# Substitutions in a nanobody designed against ribonuclease H

The target is ribonuclease H from Mycena albidolilacea.

Target sequence: MGNGAGGIWTATKFAPPAGSANPQDVFAVRRVAAVKSVPFQRFCLRRRHANSPECAPAGLRTMCVFADGACINNGSTTVAPQAGCGFVFNRAQGGTVGFPLEKEGPDGLGHAHTSNRAELRAVIGALEFRSWWGERWERIVIVTDSTYVAGGATEWIRIWAGRKWVKSSGSKVQNQDLWELLSAKIGGYAEGGCEISFWSVPRKYNQEADGAATAAAAREGLQSYQKQTGILV

Starting nanobody, numbered sequentially along the chain: QVQLQESGGGLVQPGGSLRLSCAASGSTSSISAMGWYRQVPGKERELVATITSNGKTNFADSARGRFTISRGNAKNTVYLQMNNLKPEDTAVYYCWSFLRGYVDTDTWGQGTQVTVSS

In silico complex, binder last:
């Protein structure tokens, strides 16, 4: 019963080979066979790294997705904050997705727009976009410049759940609805034989996702939570 | 750390055109988007148009089709070309920049008055 969180799934941290900071040195765009014989491009772990001890567990069929969130007027009390989400899963047309943050979470309640909420929502959007294990990926590496999301998904969520989502100050942990949803997605992927890992990188290596998120923040979002889904991409 | 300098506001006849300019100076490498908001007294400041550093644009419905937004060659200047101006376009126009750092921040210009006389 350790952390008291029963059923809380956490992601792992991705350890890039040789301490590389640049995802382009670790992943390459490749055409891959996909469901229903339509070839897709993906960011695939480069073959020279596939059996490297540094990419443990070695031998996993691995892809990455870049994710980011942005919030214009973040923290303002005079101009309404407006957030957007972005993720990038290939270099082809349609391989970059941007969507505005919705007003209500999956719990049906209103949630303030913040950068942290958008960054978390972008990851969930990427994992909901396709069931990536259906393409036989055994590991998805989420590349993010958010230490909040990477730290939360790999470490802090267990602590938060164990404390029933209350900080030591007595205030609620923010974004509980999305954290619980992300944990459930990680669990669903694990049941499909696919591990979710996080790689926190400098923002300069996440520019396409950043651009998609920023552009989406300029658009007004829907009232309610809706999945982002992709077909034949 | 970013300063915004607006120019190009003024008085124009209905149906006329006006070009607003905004130059960013200072620590501009972190700017991921620039654009324009406007404000009529007694109302909230509203978005008019944005452009990201990679060239994606967005427009409020009231501006779409009449206004265009572009960047200068150095990418630290943004222009708003306003055509077919109407009295309801009368407002203070604020240049806006969005800076991505480890804390996302917004920076505003001082505003420039656009008046469309009837």
């Amino acid at each position: 019963m350790g952390n008291g969180a029963g059923g809380i799934w956490t992601a792992t941290k991705f350890a890039p080979p040789a301490g590389s900071a640049n995802p382009q040195d670790v992943f390459a765009v490749r055409r891959v066979a996909a469901v229903k014989s339509v070839p897709f491009q993906r960011f695939c772990l480069r073959r020279r790294h596939a059996n490297s001890p540094e990419c443990a567990p070695a031998g996993l069929r691995t892809m990455c997705v870049f994710a980011d969130g942005a919030c214009i007027n973040n923290g303002s009390t005079t101009v309404a904050p407006q957030a957007g989400c972005g993720f990038v899963f290939n270099r082809a047309q349609g391989g970059t997705v941007g969507f505005p943050l919705e007003k209500e979470g999956p719990d049906g309640l209103g949630h303030a727009h913040t950068s942290n909420r958008a960054e978390l929502r972008a990851v969930i959007g990427a994992l909901e976009f396709r069931s990536w294990w259906g393409e036989r990926w055994e590991r998805i590496v989420i590349v993010t410049d958010s230490t909040y999301v990477a730290g939360g998904a790999t470490e802090w969520i267990r602590i938060w759940a164990g404390r029933k989502w209350v900080k030591s100050s007595g205030s609620k942990v923010q974004n509980q609805d999305l954290w619980e949803l992300l944990s459930a997605k990680i669990g669903g992927y694990a049941e499909g034989g696919c591990e979710i890992s996080f790689w926190s990188v400098p923002r300069k290596y996440n520019q396409e996702a950043d651009g998609a998120a920023t552009a989406a923040a300029a658009r007004e979002g829907l009232q309610s939570y809706q999945k982002q889904t992709g077909i034949l991409v | 750390q970013v300063q915004l300098q607006e120019s190009g506001g003024g008085l124009v006849q209905p149906g006329g055109s006006l070009r607003l300019s905004c130059a960013a100076s200072g620590s501009t490498s972190s700017i991921s988007a620039m654009g324009w908001y406007r404000q009529v007294p007694g109302k909230e400041r509203e978005l008019v148009a944005t452009i990201t550093s990679n060239g994606k644009t967005n427009f409020a419905d009231s501006a779409r089709g009449r206004f265009t937004i572009s960047r200068g060659n150095a990418k630290n200047t943004v222009y708003l070309q306003m055509n077919n101006l109407k009295p309801e376009d009368t407002a203070v126009y604020y240049c806006w920049s969005f800076l991505r750092g480890y804390v996302d921040t917004d920076t505003w210009g001082q505003g420039t008055q656009v008046t469309v006389s009837s």

All structures and binding changes here come from computation, not measurement.

## Candidate 1: S32E

Does S32E, in the binder's CDR1, raise predicted binding?

Result: It doesn't; it lowers it. S32 only grazes target T214, and with glutamate no reliable pose emerges. A longer, charged side chain may fit poorly here. The starting design remains the running best.

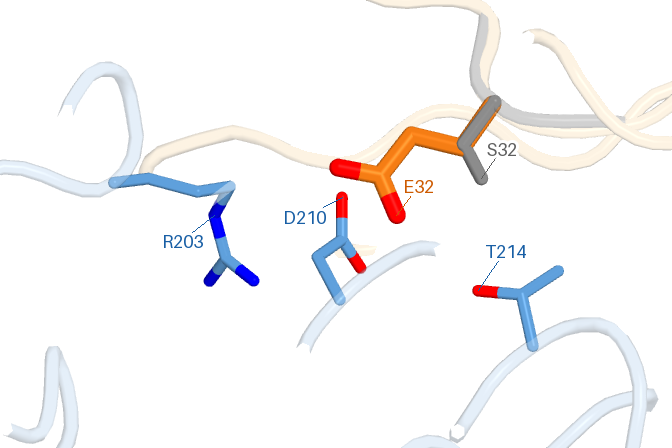
S32E laid onto the earlier pose, with the old side chain gray, the new one orange, and target R203, D210 and T214 blue. Here and below, any dashes link polar atoms that lie close in one sampled model; the text goes by what most predictions agree on, which may be fewer bonds.

## Candidate 2: S32V

S32V, at the same CDR1 position: keep or toss?

Result: Toss; predicted binding worsens. Serine's light touch on target T214 gives way to an uncertain pose. Since both a charged and a nonpolar replacement do worse, serine's small size or its hydroxyl may matter.

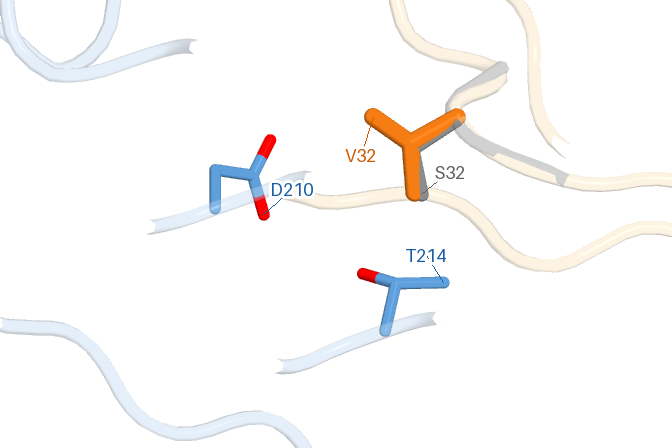
S32V laid onto the earlier pose, beside target D210 and T214.

## Candidate 3: N58T

Is the effect of the CDR2 substitution N58T on modelled affinity positive, negative, or null?

Result: Positive, and this becomes the running best. N58 packs against target A218 and hydrogen-bonds to its backbone. T58 keeps the packing but bonds to the backbone of target A215, about a helical turn earlier. The shorter, branched threonine may sit more neatly against this helix.

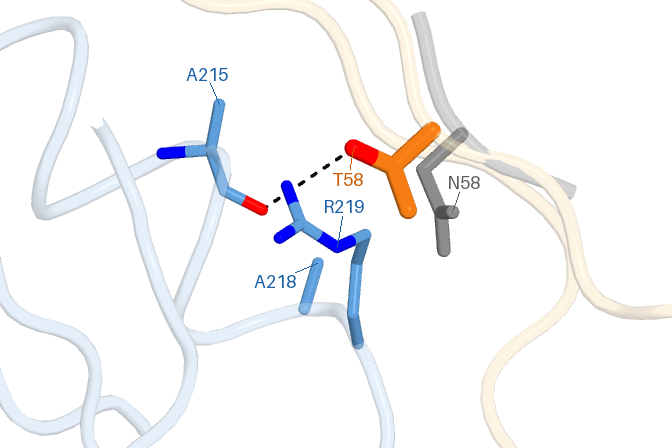
N58T with target A215, A218 and R219.

## Candidate 4: W96F

Can W96F, in CDR3, be expected to benefit engagement of the target?

Result: No, it is predicted to be strongly detrimental. W96 rests against target I72, whereas the phenylalanine candidate cannot be placed with confidence. An aromatic ring alone seems insufficient, perhaps because the site needs tryptophan's broader surface or its ring NH.

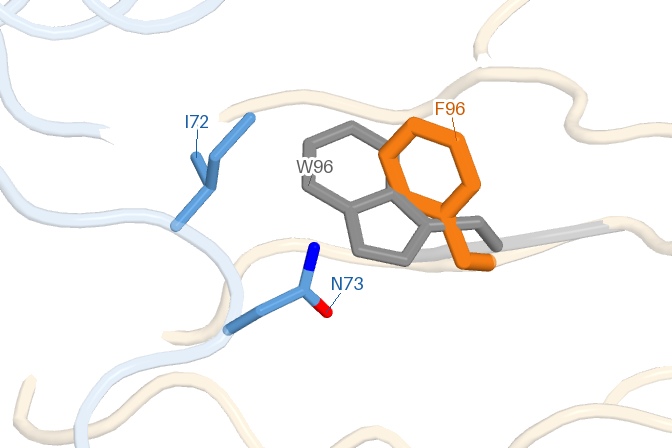
W96F laid onto the earlier pose, beside target I72 and N73.

## Candidate 5: T58A

Does T58A, in CDR2, raise computed binding?

Result: It doesn't; it lowers it sharply, so T58 stays. Alanine lacks the hydroxyl that bonds to the backbone of target A215 and offers less surface to target A218. No dependable pose results. Asparagine and threonine both bond to this helix, suggesting that a polar link matters.

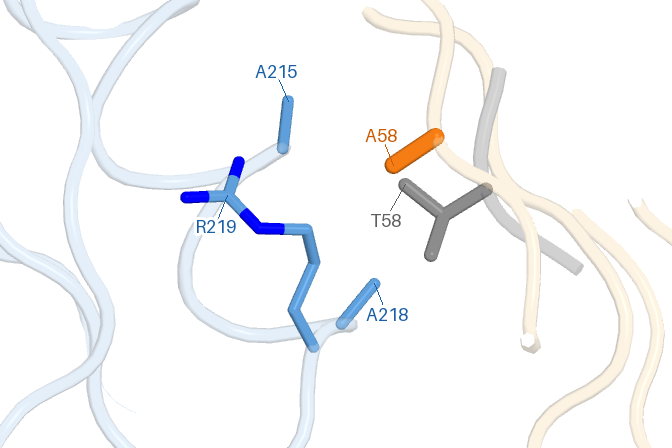
T58A with target A215, A218 and R219.

## Candidate 6: D106S

D106S, in CDR3: keep or toss?

Result: Toss; predicted binding is much worse. D106 lies against target loop residue N73 and hydrogen-bonds to its backbone. With serine the pose is unresolved. Serine can form hydrogen bonds too, but may be too short to make this one.

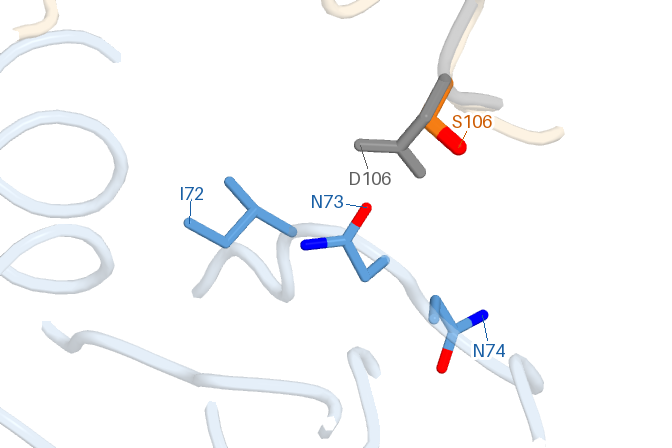
D106S laid onto the earlier pose, beside target I72, N73 and N74.

## Candidate 7: D106Y

Does D106Y, at the same CDR3 position, have a positive, negative, or null effect on predicted affinity?

Result: Strongly negative. Aspartate's hold on target N73 gives way to no trustworthy arrangement. Tyrosine may be too bulky, which, together with the serine result, points to a need for a medium-sized polar side chain.

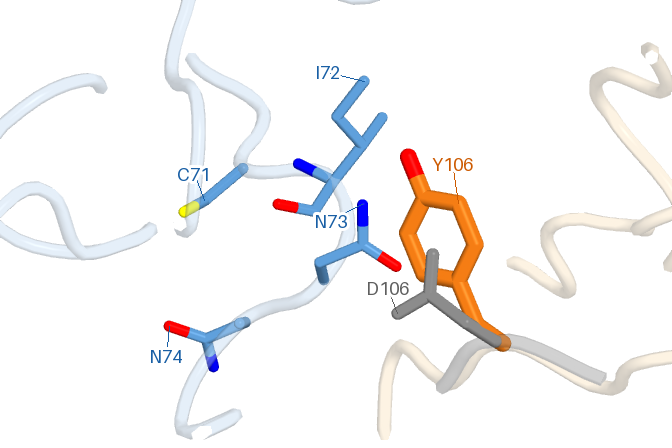
D106Y laid onto the earlier pose, beside target C71, I72, N73 and N74.

## Candidate 8: R100H

Can R100H, in CDR3, be regarded as beneficial for modelled binding?

Result: No, it is highly detrimental. R100 forms salt bridges with target D68, E119 and D210 and hydrogen-bonds to the backbone of target G69, while lying against the target's like-charged R203. The histidine candidate has no settled pose. Shorter and mostly neutral, histidine probably cannot satisfy this acidic cluster.

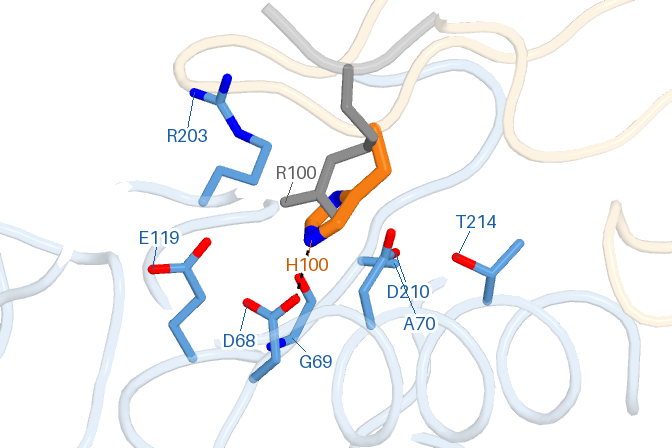
R100H with target D68, G69, E119, R203 and D210 among the residues drawn.

## Candidate 9: D104Y

Does D104Y, in CDR3, strengthen predicted binding?

Result: It doesn't; it weakens it greatly. D104 hydrogen-bonds to target S115 in the starting design, but only brushes target S115 and R203 in the running best. Tyrosine leaves the pose in doubt. Such faint contacts don't explain so large a loss, though added bulk or lost charge may contribute.

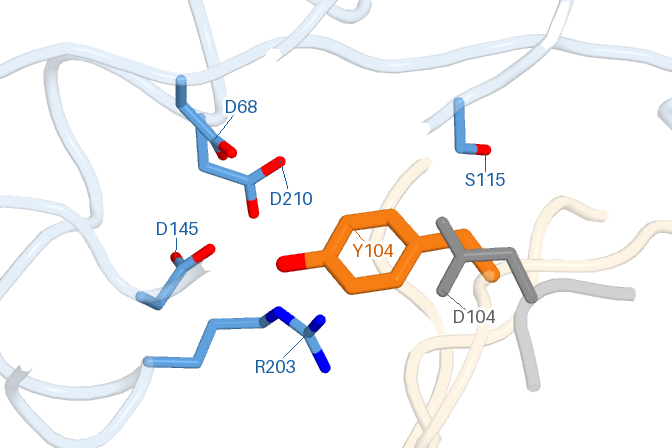
D104Y laid onto the earlier pose, beside target D68, S115, D145, R203 and D210.

## Candidate 10: T52S

T52S, in CDR2: keep or toss?

Result: Toss; computed binding falls steeply. T52 sits against T214 and A215 on the target helix, and serine yields no convincing pose. Serine retains the hydroxyl but lacks the methyl group, so threonine's packing or branched shape is probably what counts.

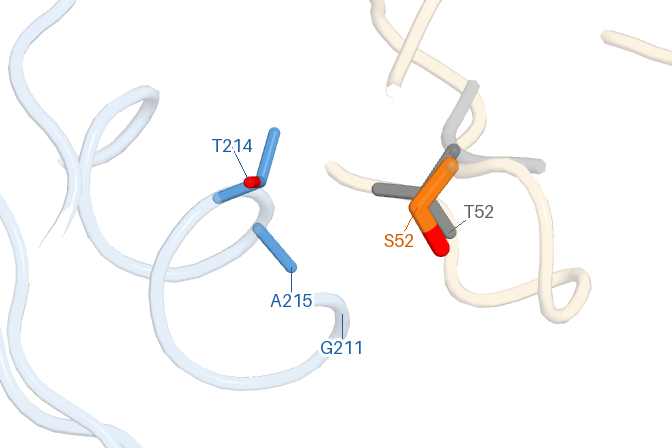
T52S with target G211, T214 and A215.

## Candidate 11: F98V

Is the expected effect of F98V, in CDR3, on affinity positive, negative, or null?

Result: Negative, by a wide margin. F98 spans target A70, C71 and I72 on a strand and T214 on the helix. With valine the binder has no secure placement. Valine is also hydrophobic, but likely too small to bridge these surfaces.

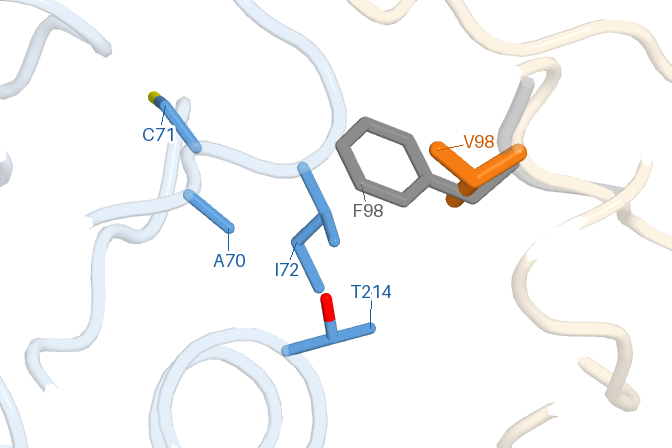
F98V laid onto the earlier pose, beside target A70, C71, I72 and T214.

## Candidate 12: F98H

Can F98H, at the same CDR3 position, be considered helpful for engaging the target?

Result: No, it is predicted to be very harmful. Phenylalanine covers target A70, C71, I72 and T214, while histidine gives no reliable pose. Its smaller, more polar ring presumably suits this largely nonpolar patch poorly.

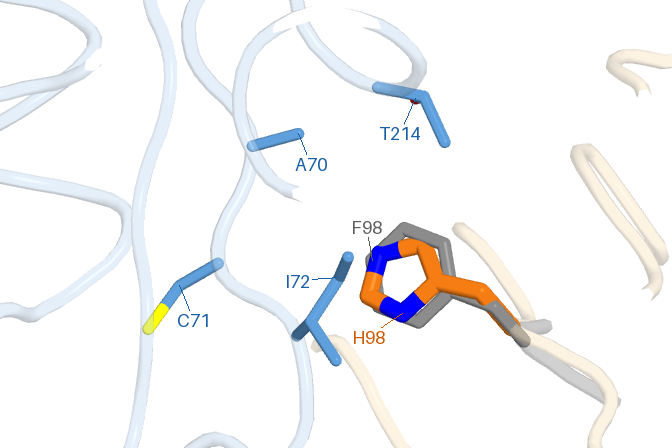
F98H with target A70, C71, I72 and T214.

## Candidate 13: K56L

Does K56L, in CDR2, raise predicted binding?

Result: It does, greatly, and it joins N58T in the running best. Like lysine, leucine packs against target A215, but an uncharged, hydrophobic side chain may match alanine's methyl group better.

Contacts also shift elsewhere. Binder Y37 now touches target V79, binder T58 reaches target R219, and binder W96 gains a hydrogen bond to target N73. The backbone of binder G101 loses its hydrogen bond to target R203. Some of the benefit may come from this wider adjustment.

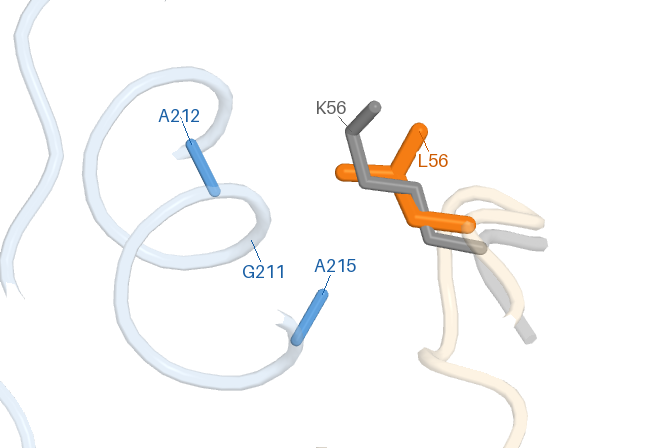
K56L with target G211, A212 and A215.

## Candidate 14: R100S

R100S, in CDR3: keep or toss?

Result: Toss; modelled binding is far worse. In the running best, R100 makes salt bridges with target D68 and D210, bonds to the backbone of target G69, and leans on target A70 and R203. Serine gives no credible pose, plausibly because it has neither the reach nor the charge.

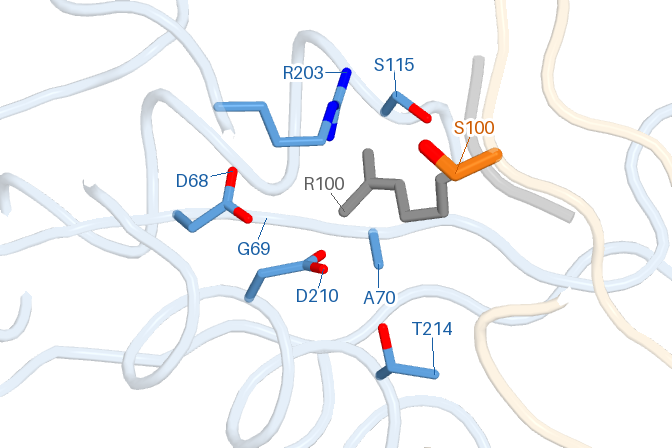
R100S laid onto the earlier pose, with target residues including D68, G69, A70, R203 and D210.

## Candidate 15: D106N

Is the effect of the CDR3 substitution D106N on predicted affinity positive, negative, or null?

Result: Positive, and it is carried forward with K56L and N58T. Like aspartate, asparagine packs against target N73 and bonds to its backbone, so the contacts don't explain the gain. One possibility is that a neutral amide of similar size preserves the fit while costing less to bury.

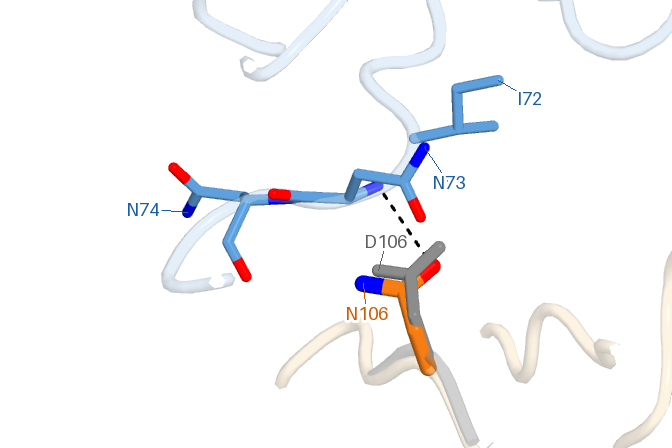
D106N with target I72, N73 and N74.

## Candidate 16: R100H

With K56L and D106N now present, can R100H in CDR3 be regarded as beneficial for predicted binding?

Result: No, it is again severely detrimental. The binder adopts a different pose, in which H100 touches and hydrogen-bonds to target R219. Arginine's salt bridges with target D68 and D210 and its bond to target G69 are gone, suggesting that they help set the binder's orientation.

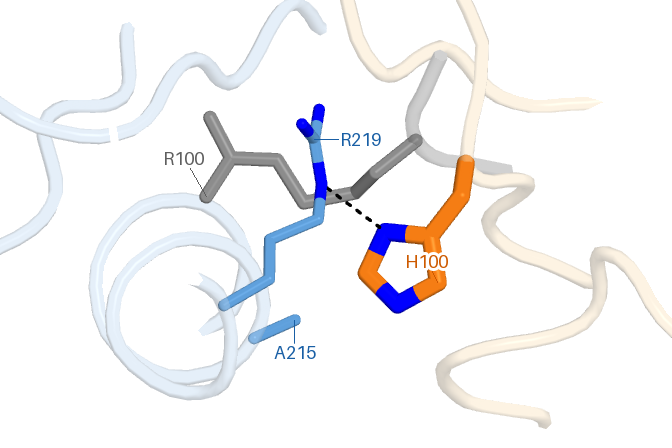
R100H with the old binder laid onto the new pose, beside target A215 and R219.

## What does this target want from a binder?

The best design overall is candidate 15, which carries K56L, N58T and D106N. It is predicted to bind far better than the starting nanobody, and its interface is modelled with confidence.

Final sequence: QVQLQESGGGLVQPGGSLRLSCAASGSTSSISAMGWYRQVPGKERELVATITSNGLTTFADSARGRFTISRGNAKNTVYLQMNNLKPEDTAVYYCWSFLRGYVDTNTWGQGTQVTVSS

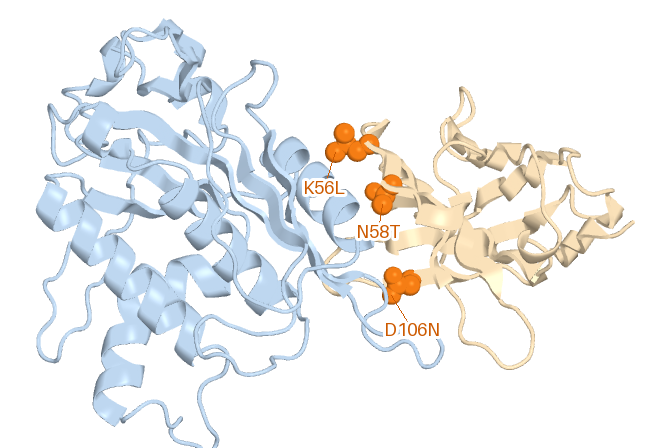
The whole final complex, with the target pale blue, the binder pale orange, and the side chains changed by K56L, N58T and D106N as orange spheres.

In CDR3, the predictions favor arginine at 100, long and positive enough to pair with target D68 and D210. They also favor large aromatics: F98 between the target's strand and helix, and W96 against target I72 and N73. At binder position 106, a medium-sized polar side chain suits the backbone of target N73, with asparagine the best of those tried.

In CDR2, they favor a close fit to the target helix around T214, A215 and A218. That means threonine at 52, hydrophobic leucine at 56 and hydrogen-bonding threonine at 58. Binder L47 and T50 also meet target A218, and framework residues Y37, R45 and W108 meet target V79, but no candidate tests these positions.

The predictions argue against shortening and neutralizing binder R100, shrinking W96 or F98, trimming T52 or T58, or putting a much smaller or larger residue at 106. Light contact is also no guarantee that a position is free to change, since glutamate or valine at binder position 32 and tyrosine at 104 all lower predicted binding.